# A helical minibinder against a HAD-IA family hydrolase

The binder covered a largely nonpolar surface on a HAD-IA family hydrolase from Actinomycetota. A strand bearing a tryptophan ran through the site, accompanied by helices and loops that offered leucine, valine and proline side chains and a few charged groups.

Target sequence: MSGPDPDAPARGLLLDIGGVVLAAGPVLVNRLAEREERLARLLAPLGGVAGPGDDLWRRMLVREVSEREYWAVRGAEIVDALGIDGDGGPTRALMQALYTGPPAGWLRAQTLDLMRDVRAAGLGLAALTNDMADFHGREWVAEQEWVALFDSVVDGSLTGVLKPDPRAYGFAVEAMGLRPEEIVYLDDMPWNVEGGLVAGLRAVWMPHGDPTAVLDGVRGLLGLPAPARADGGTPDPLDVPA

Starting binder, 68 residues: DDDDDDDDDSNELYLEFAIEVFKKMKDKASDATVSVTFEALLSMAEEGGLDDLKEELEEILDDDDDDD

Here is the predicted structure of the unmutated complex.
Amino acid sequence: MSGPDPDAPARGLLLDIGGVVLAAGPVLVNRLAEREERLARLLAPLGGVAGPGDDLWRRMLVREVSEREYWAVRGAEIVDALGIDGDGGPTRALMQALYTGPPAGWLRAQTLDLMRDVRAAGLGLAALTNDMADFHGREWVAEQEWVALFDSVVDGSLTGVLKPDPRAYGFAVEAMGLRPEEIVYLDDMPWNVEGGLVAGLRAVWMPHGDPTAVLDGVRGLLGLPAPARADGGTPDPLDVPA
Amino acid sequence: DDDDDDDDDSNELYLEFAIEVFKKMKDKASDATVSVTFEALLSMAEEGGLDDLKEELEEILDDDDDDD
């Protein structure tokens, strides 16, 4: 008779990685093109990765091609323009070139602040990602201090099961040891948010742009206070539309 | 009039799919969860200058359309 109160504060947070914790790939590629002339010339007909002329991106959005296929094609083109390669293939070479140097250059700071506050409050914190080990390499992942904040990481690279397959969400729910309705889920891809909704999660879409309102709302769903902020702060350059 | 703005096709399509998910969420999720997603969608539509989609979002929440 008595079920969980859907209005009760959630007890855990489940995060996508790309575009949610990490700055989105298109944002970083387009920023790199500002400094790399061959890359700028490659991307100009597209208006940038994910730009108005990027037909392959649009085909990914309507799911004619997968996100992995998108980055395989773009990765090969971009690493050629940059003059780099890597033994894990072009996508890995690209991702390692993008997500390098000081973490402030590729971590979304407000998401990281939320992750720390979730841990400080004793709430559950886990990741559900499709490609992290494949895109970045296991060694790179093991070196990331922010990865250690997660109680669990469910990675499709390792399980072989990708969002929005219901089993992917099931692995995450089981790993967290919570009921689905106790979990807030953030993802930047609409079809993955839909999968979370179908799985019974409190699924929230997180934009590539300014995340402040979304993350303040997520804090509310978790029973956390809004973070202290100074008025008129400088927008984070990583929090821009693609 | 989506055909008149080729420069924003990918961003507009991305937001259109997010709005379709929001419509499903509105029927199934708590009011608090719906509100968080609405604010995210509105913010992105405003940042992109996507006035038609902003209007669509506002109409979805103005859902006193259940006339007999």

On the binder's first helix, L13, Y14 and F17 met target L61, while A18 and V21 lay against target P190 and K24 paired with target E194. On its second helix, V36 sat among target V204, V214, G217 and L221, and A40, L41 and M44 covered target W205.

All structures and binding outcomes here were computed, and none was measured. Each variant was compared with the baseline, the best design up to that point.

## The first helix and the patch around target V214

The S10D and N11D variant's predicted engagement with the target faded. Near the start of the first helix, D10 formed a salt bridge with target R58, which serine had only grazed, while D11 made no lasting contact. Binder V21 lost target V193 and binder A40 lost target W205, which may have outweighed the new charge pair.

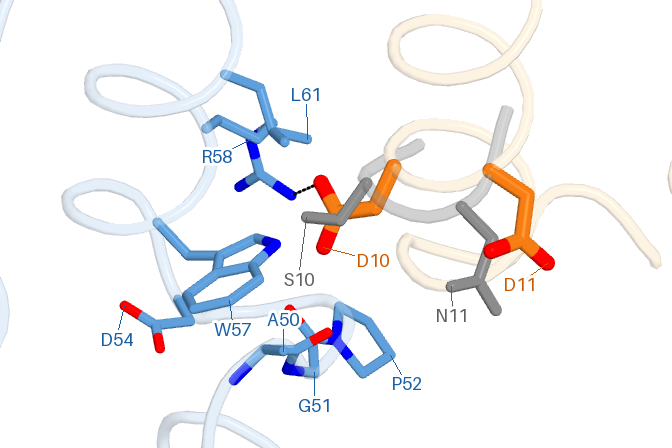
S10D and N11D near target D54, W57, R58 and L61, with old side chains gray, new ones orange and target residues blue. Throughout, dashed lines are the polar contacts of just the one model drawn; only those that persist from model to model count as bonds in the text.

With F17M and V36N, the binder was modelled as a looser partner. M17 kept target P190 but exchanged target L61 and V62 for W191. N36 left valine's nonpolar patch and hydrogen-bonded to the backbone of target A213. An amide probably suited that patch poorly, although either mutation could have caused the decline.

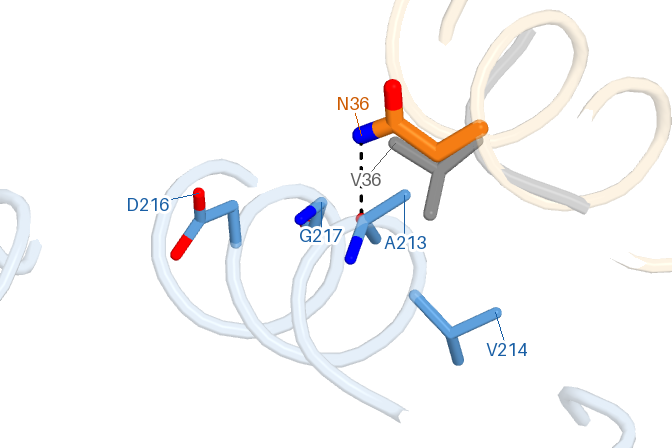
V36N near target A213, V214, D216 and G217, with the old binder laid onto the new pose.

The predicted outcome of N11K and V36I was a large gain in binding. Position 11 still only brushed the target. I36 met the same target residues as valine, V204, V214, G217 and L221, while neighbouring binder T37 gained packing and a backbone hydrogen bond with target W205. Isoleucine's extra carbon plausibly seated the second helix better, though it was not tested alone. Both mutations entered the baseline.

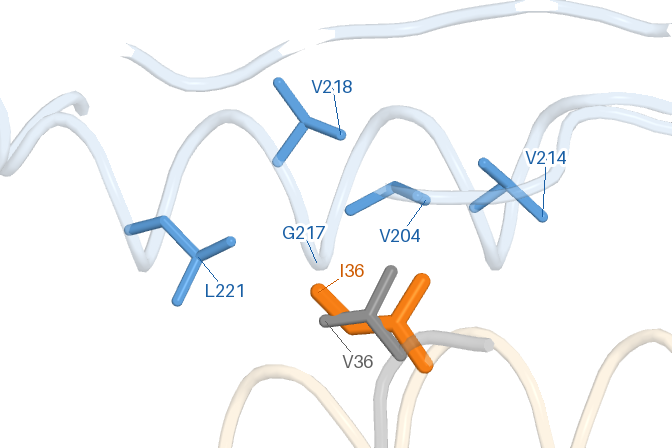
V36I among target V204, V214, G217, V218 and L221.

Predicted binding with K11T and V21M held about level. T11 stayed peripheral, and M21 added target W205 to valine's contacts with target P190, V193 and E194. The longer reach brought no evident benefit, and neither mutation was kept.

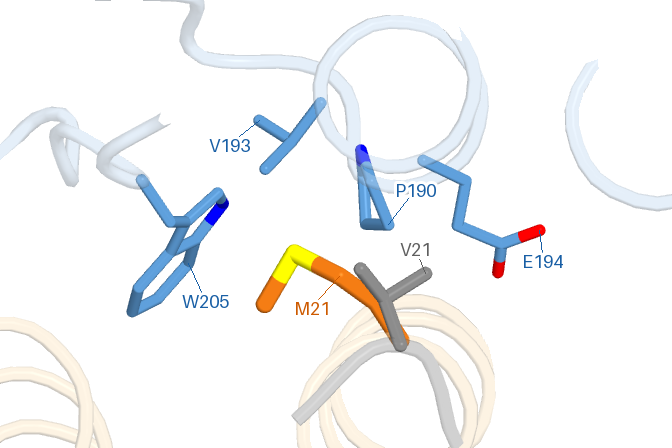
V21M beside target P190, V193, E194 and W205.

## Around target R58 and the V204–W205 strand

The S10W and I36E variant's computed engagement fell sharply. In the baseline, S10 hydrogen-bonded to target R58 and I36 occupied the nonpolar patch. The variant could not be placed reliably, so its contacts were unknown. Burying a carboxylate would be costly, but the bulky tryptophan may also have interfered.

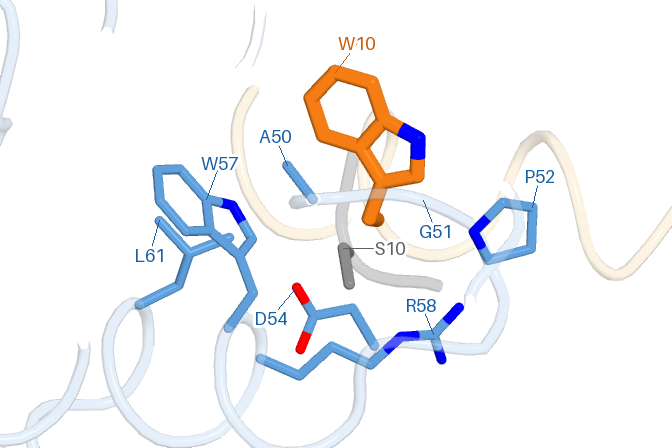
S10W with target P52, W57, R58 and L61.

I36Y and T37A made the binder a far looser partner in the prediction, again without a dependable bound arrangement. Tyrosine may have been too large for the space isoleucine filled, and alanine lacked the hydroxyl and methyl groups that threonine offered target W205.

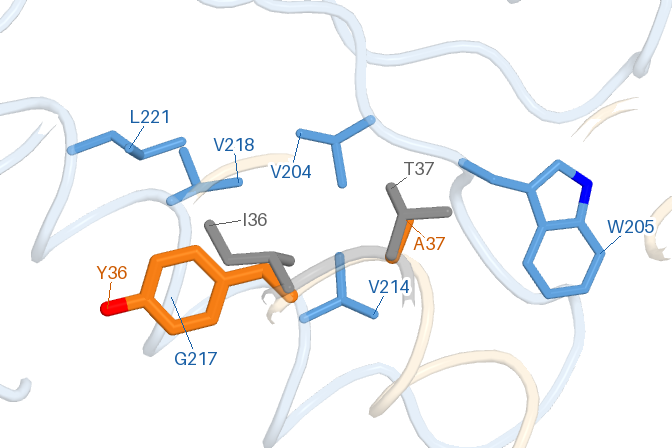
I36Y and T37A with target V204, W205, V214 and L221.

The expected outcome of S10W and T37Y was a large loss of binding. W10 rested against target P52, R58 and A242 without serine's hydrogen bond. Y37 still touched target W205 but no longer bonded to its backbone, and binder I36 lost target V204. Aromatic bulk was apparently a poor substitute for small, well-placed polar groups.

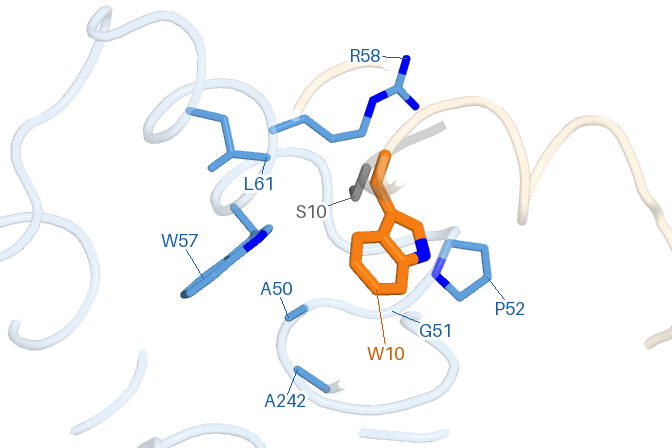
S10W beside target P52, R58 and A242.

## The surface from target P190 to W205

Modelled binding with Y14W and L41E worsened greatly. W14 preserved tyrosine's contacts, including the hydrogen bond to the backbone of target D188, and added target H208. E41 remained against target W205, putting a charge where leucine had given nonpolar cover. That mismatch seemed the likelier cause, though the pair left it unproven.

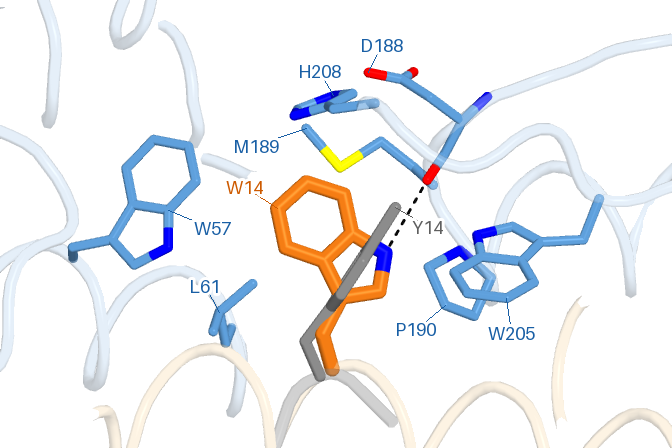
Y14W among target L61, D188, P190, W205 and H208.

The A18G and A32I variant's engagement was predicted to fade markedly. Alanine had fitted against target P190 and W205, whereas G18 scarcely reached the proline. I32 gained firmer contact with target L221, but binder T37 lost its hold on target W205. Removing the methyl group may have left a gap, and glycine also tends to destabilize helices.

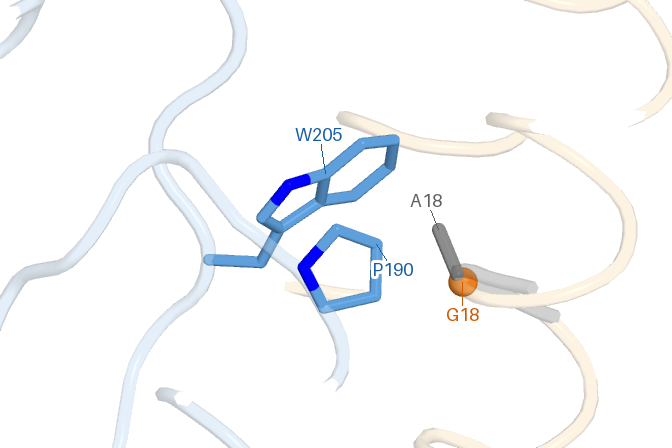
A18G beside target P190 and W205.

With F17W and K24G built in, the target was expected to find the binder a much looser partner. W17 retained phenylalanine's neighbours, target L61, V62 and P190, but G24 gave up the salt bridge to target E194. The binder shifted, and its L13, Y14 and A18 each lost a contact. Either the larger ring or the missing lysine could have unsettled the first helix.

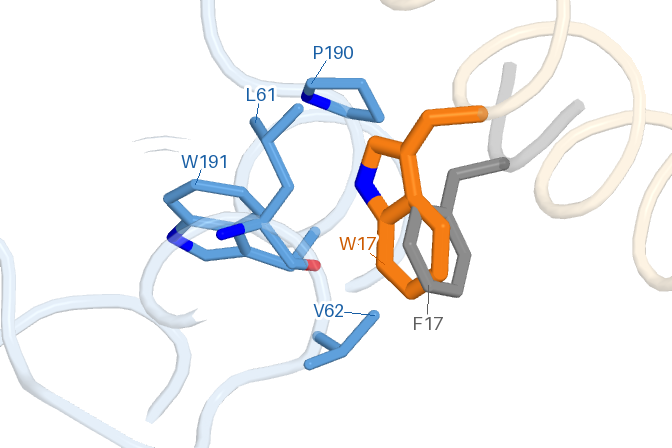
F17W near target L61, V62, P190 and W191.

## Target R58, E194 and the P207 loop

The computed outcome of S10D and I60L was a large loss of binding. D10 touched target R58 but lacked serine's hydrogen bond. Binder position 60, in the third helix, made no stable target contact with either side chain. Aspartate at position 10 had again accompanied a decline, although these contacts did not explain its size.

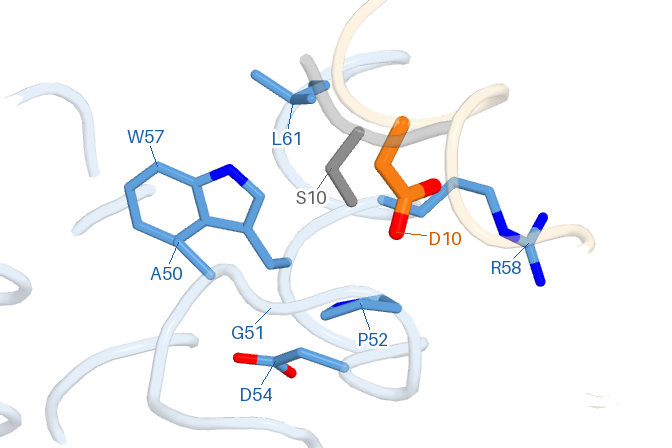
S10D near target G51, D54, W57 and R58.

Predicted binding with K24M and E47G dropped steeply. M24 lay against target E194 and L197 but could not form lysine's salt bridge, and G47 lost glutamate's glancing contact with target P241. The missing charge pair or a glycine in the second helix might have been responsible.

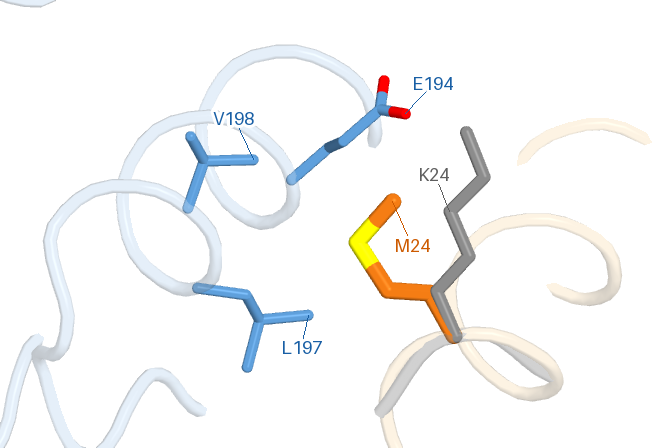
K24M beside target E194, L197 and V198.

The A40S and E47F variant's modelled engagement weakened. Alanine had sat against target W205 and P207, which S40 only skimmed. F47 settled onto target P241, but binder T37 lost its hydrogen bond to target W205. A hydroxyl at position 40 may have disturbed this close nonpolar fit. The baseline still carried only N11K and V36I.

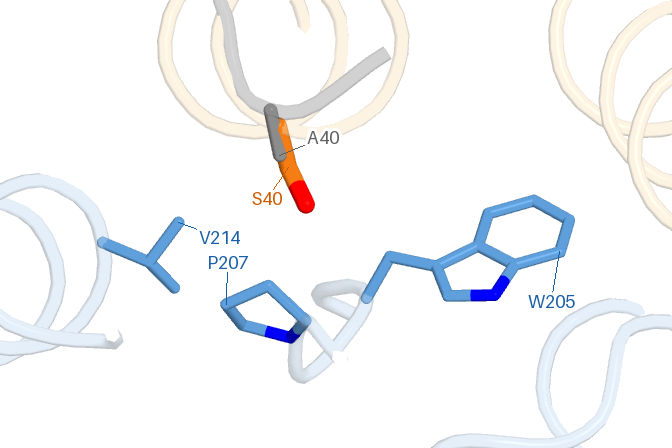
A40S near target W205, P207 and V214.

## The first helix and its flanking loops

F17K and A29S made the binder a tighter predicted partner. K17 kept target V62 and P190 while releasing target L61, and S29, in the loop, newly brushed target L197. Binder S10 gained a hydrogen bond to the backbone of target G51, and binder T33 reached target L221. Lysine's hydrocarbon stem may have supplied enough packing while its charge stayed solvated, but the two effects were not separated. Both mutations joined the baseline.

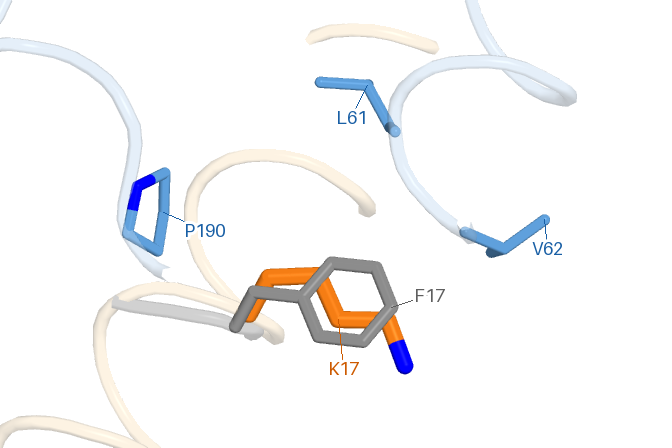
F17K beside target L61, V62 and P190.

The predicted outcome of K24Y and M44L was no real change in binding. Y24 traded the salt bridge with target E194 for packing against target L197 and V198, while L44 covered target W205 and P207 as methionine had. The salt bridge therefore appeared replaceable, but neither mutation was carried forward.

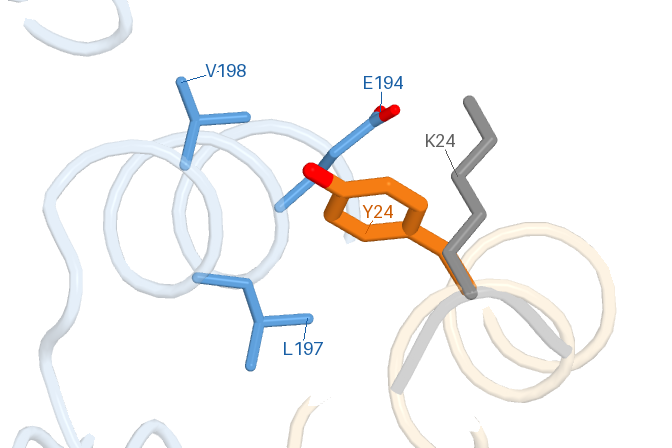
K24Y near target E194, L197 and V198.

Computed binding with D7S and K28D held roughly steady. S7, in the loop before the first helix, picked up a faint contact with target P52, and D28 lost lysine's faint contact with target L197. Both positions seemed marginal to the interface, and the baseline stood.

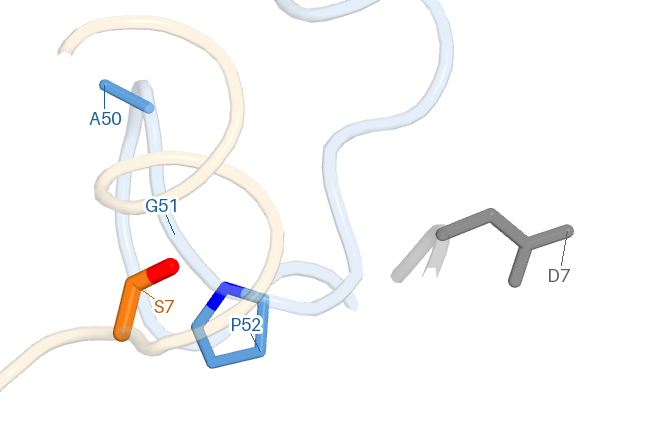
D7S near target A50, G51 and P52, with the old binder laid onto the new pose.

The V21M and S29N variant's predicted engagement declined. This time M21 exchanged target V193 for W191, while N29 pressed closer to target L197. Binder L13, K17 and A18 lost target L61, P190 and W205, respectively. Because V21M had appeared in a neutral variant earlier, the loss may have reflected S29N or methionine's altered surroundings.

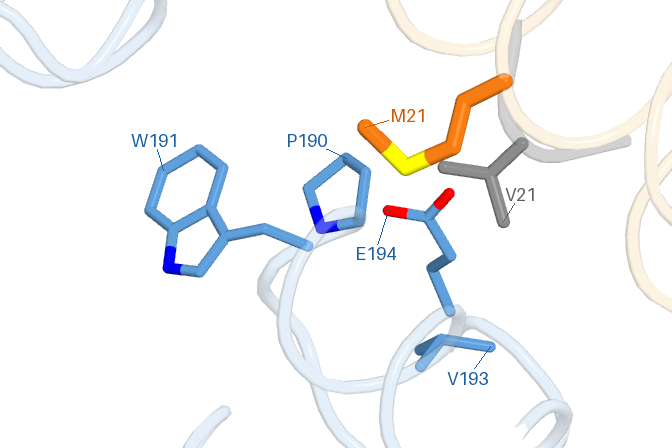
V21M among target P190, W191, V193 and E194.

## The whole interface

The best design carried N11K, F17K, A29S and V36I. It was predicted to bind far better than the start, with a confidently modelled interface.

Final sequence: DDDDDDDDDSKELYLEKAIEVFKKMKDKSSDATVSITFEALLSMAEEGGLDDLKEELEEILDDDDDDD

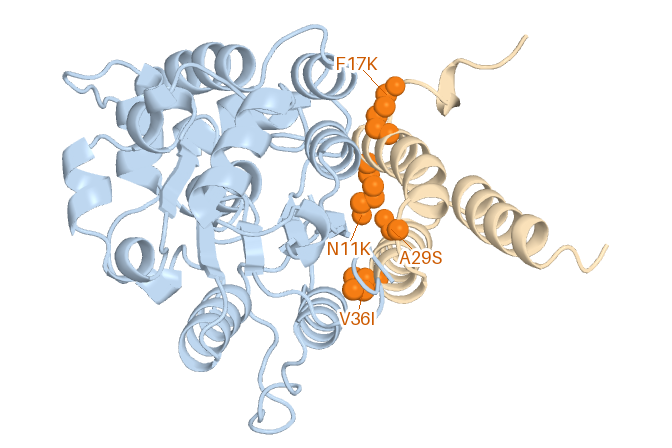
The final complex, with the target pale blue, the binder pale orange and side chains that differ from the start as orange spheres.

On the binder's second helix, the predictions favored isoleucine at 36 for the patch around target V214, threonine at 37 for the backbone of target W205, and nonpolar cover over that tryptophan from A40, L41 and methionine or leucine at 44.

On the first helix, they favored S10 for hydrogen bonds to target G51 and R58, Y14 across target L61, P190 and W205, and compact A18 and V21. Position 17 did not need an aromatic ring. Position 24 suited either lysine paired with target E194 or tyrosine against target L197 and V198.

The predictions disfavored polar or oversized residues at 36, replacement of S10 or T37, polar groups at 40 and 41, and glycine within the helices. Since mutations always came in pairs, these preferences remained inferences. Overall, the models favored a close fit around target W205, and extra contacts at the margins did not make up for disturbing it.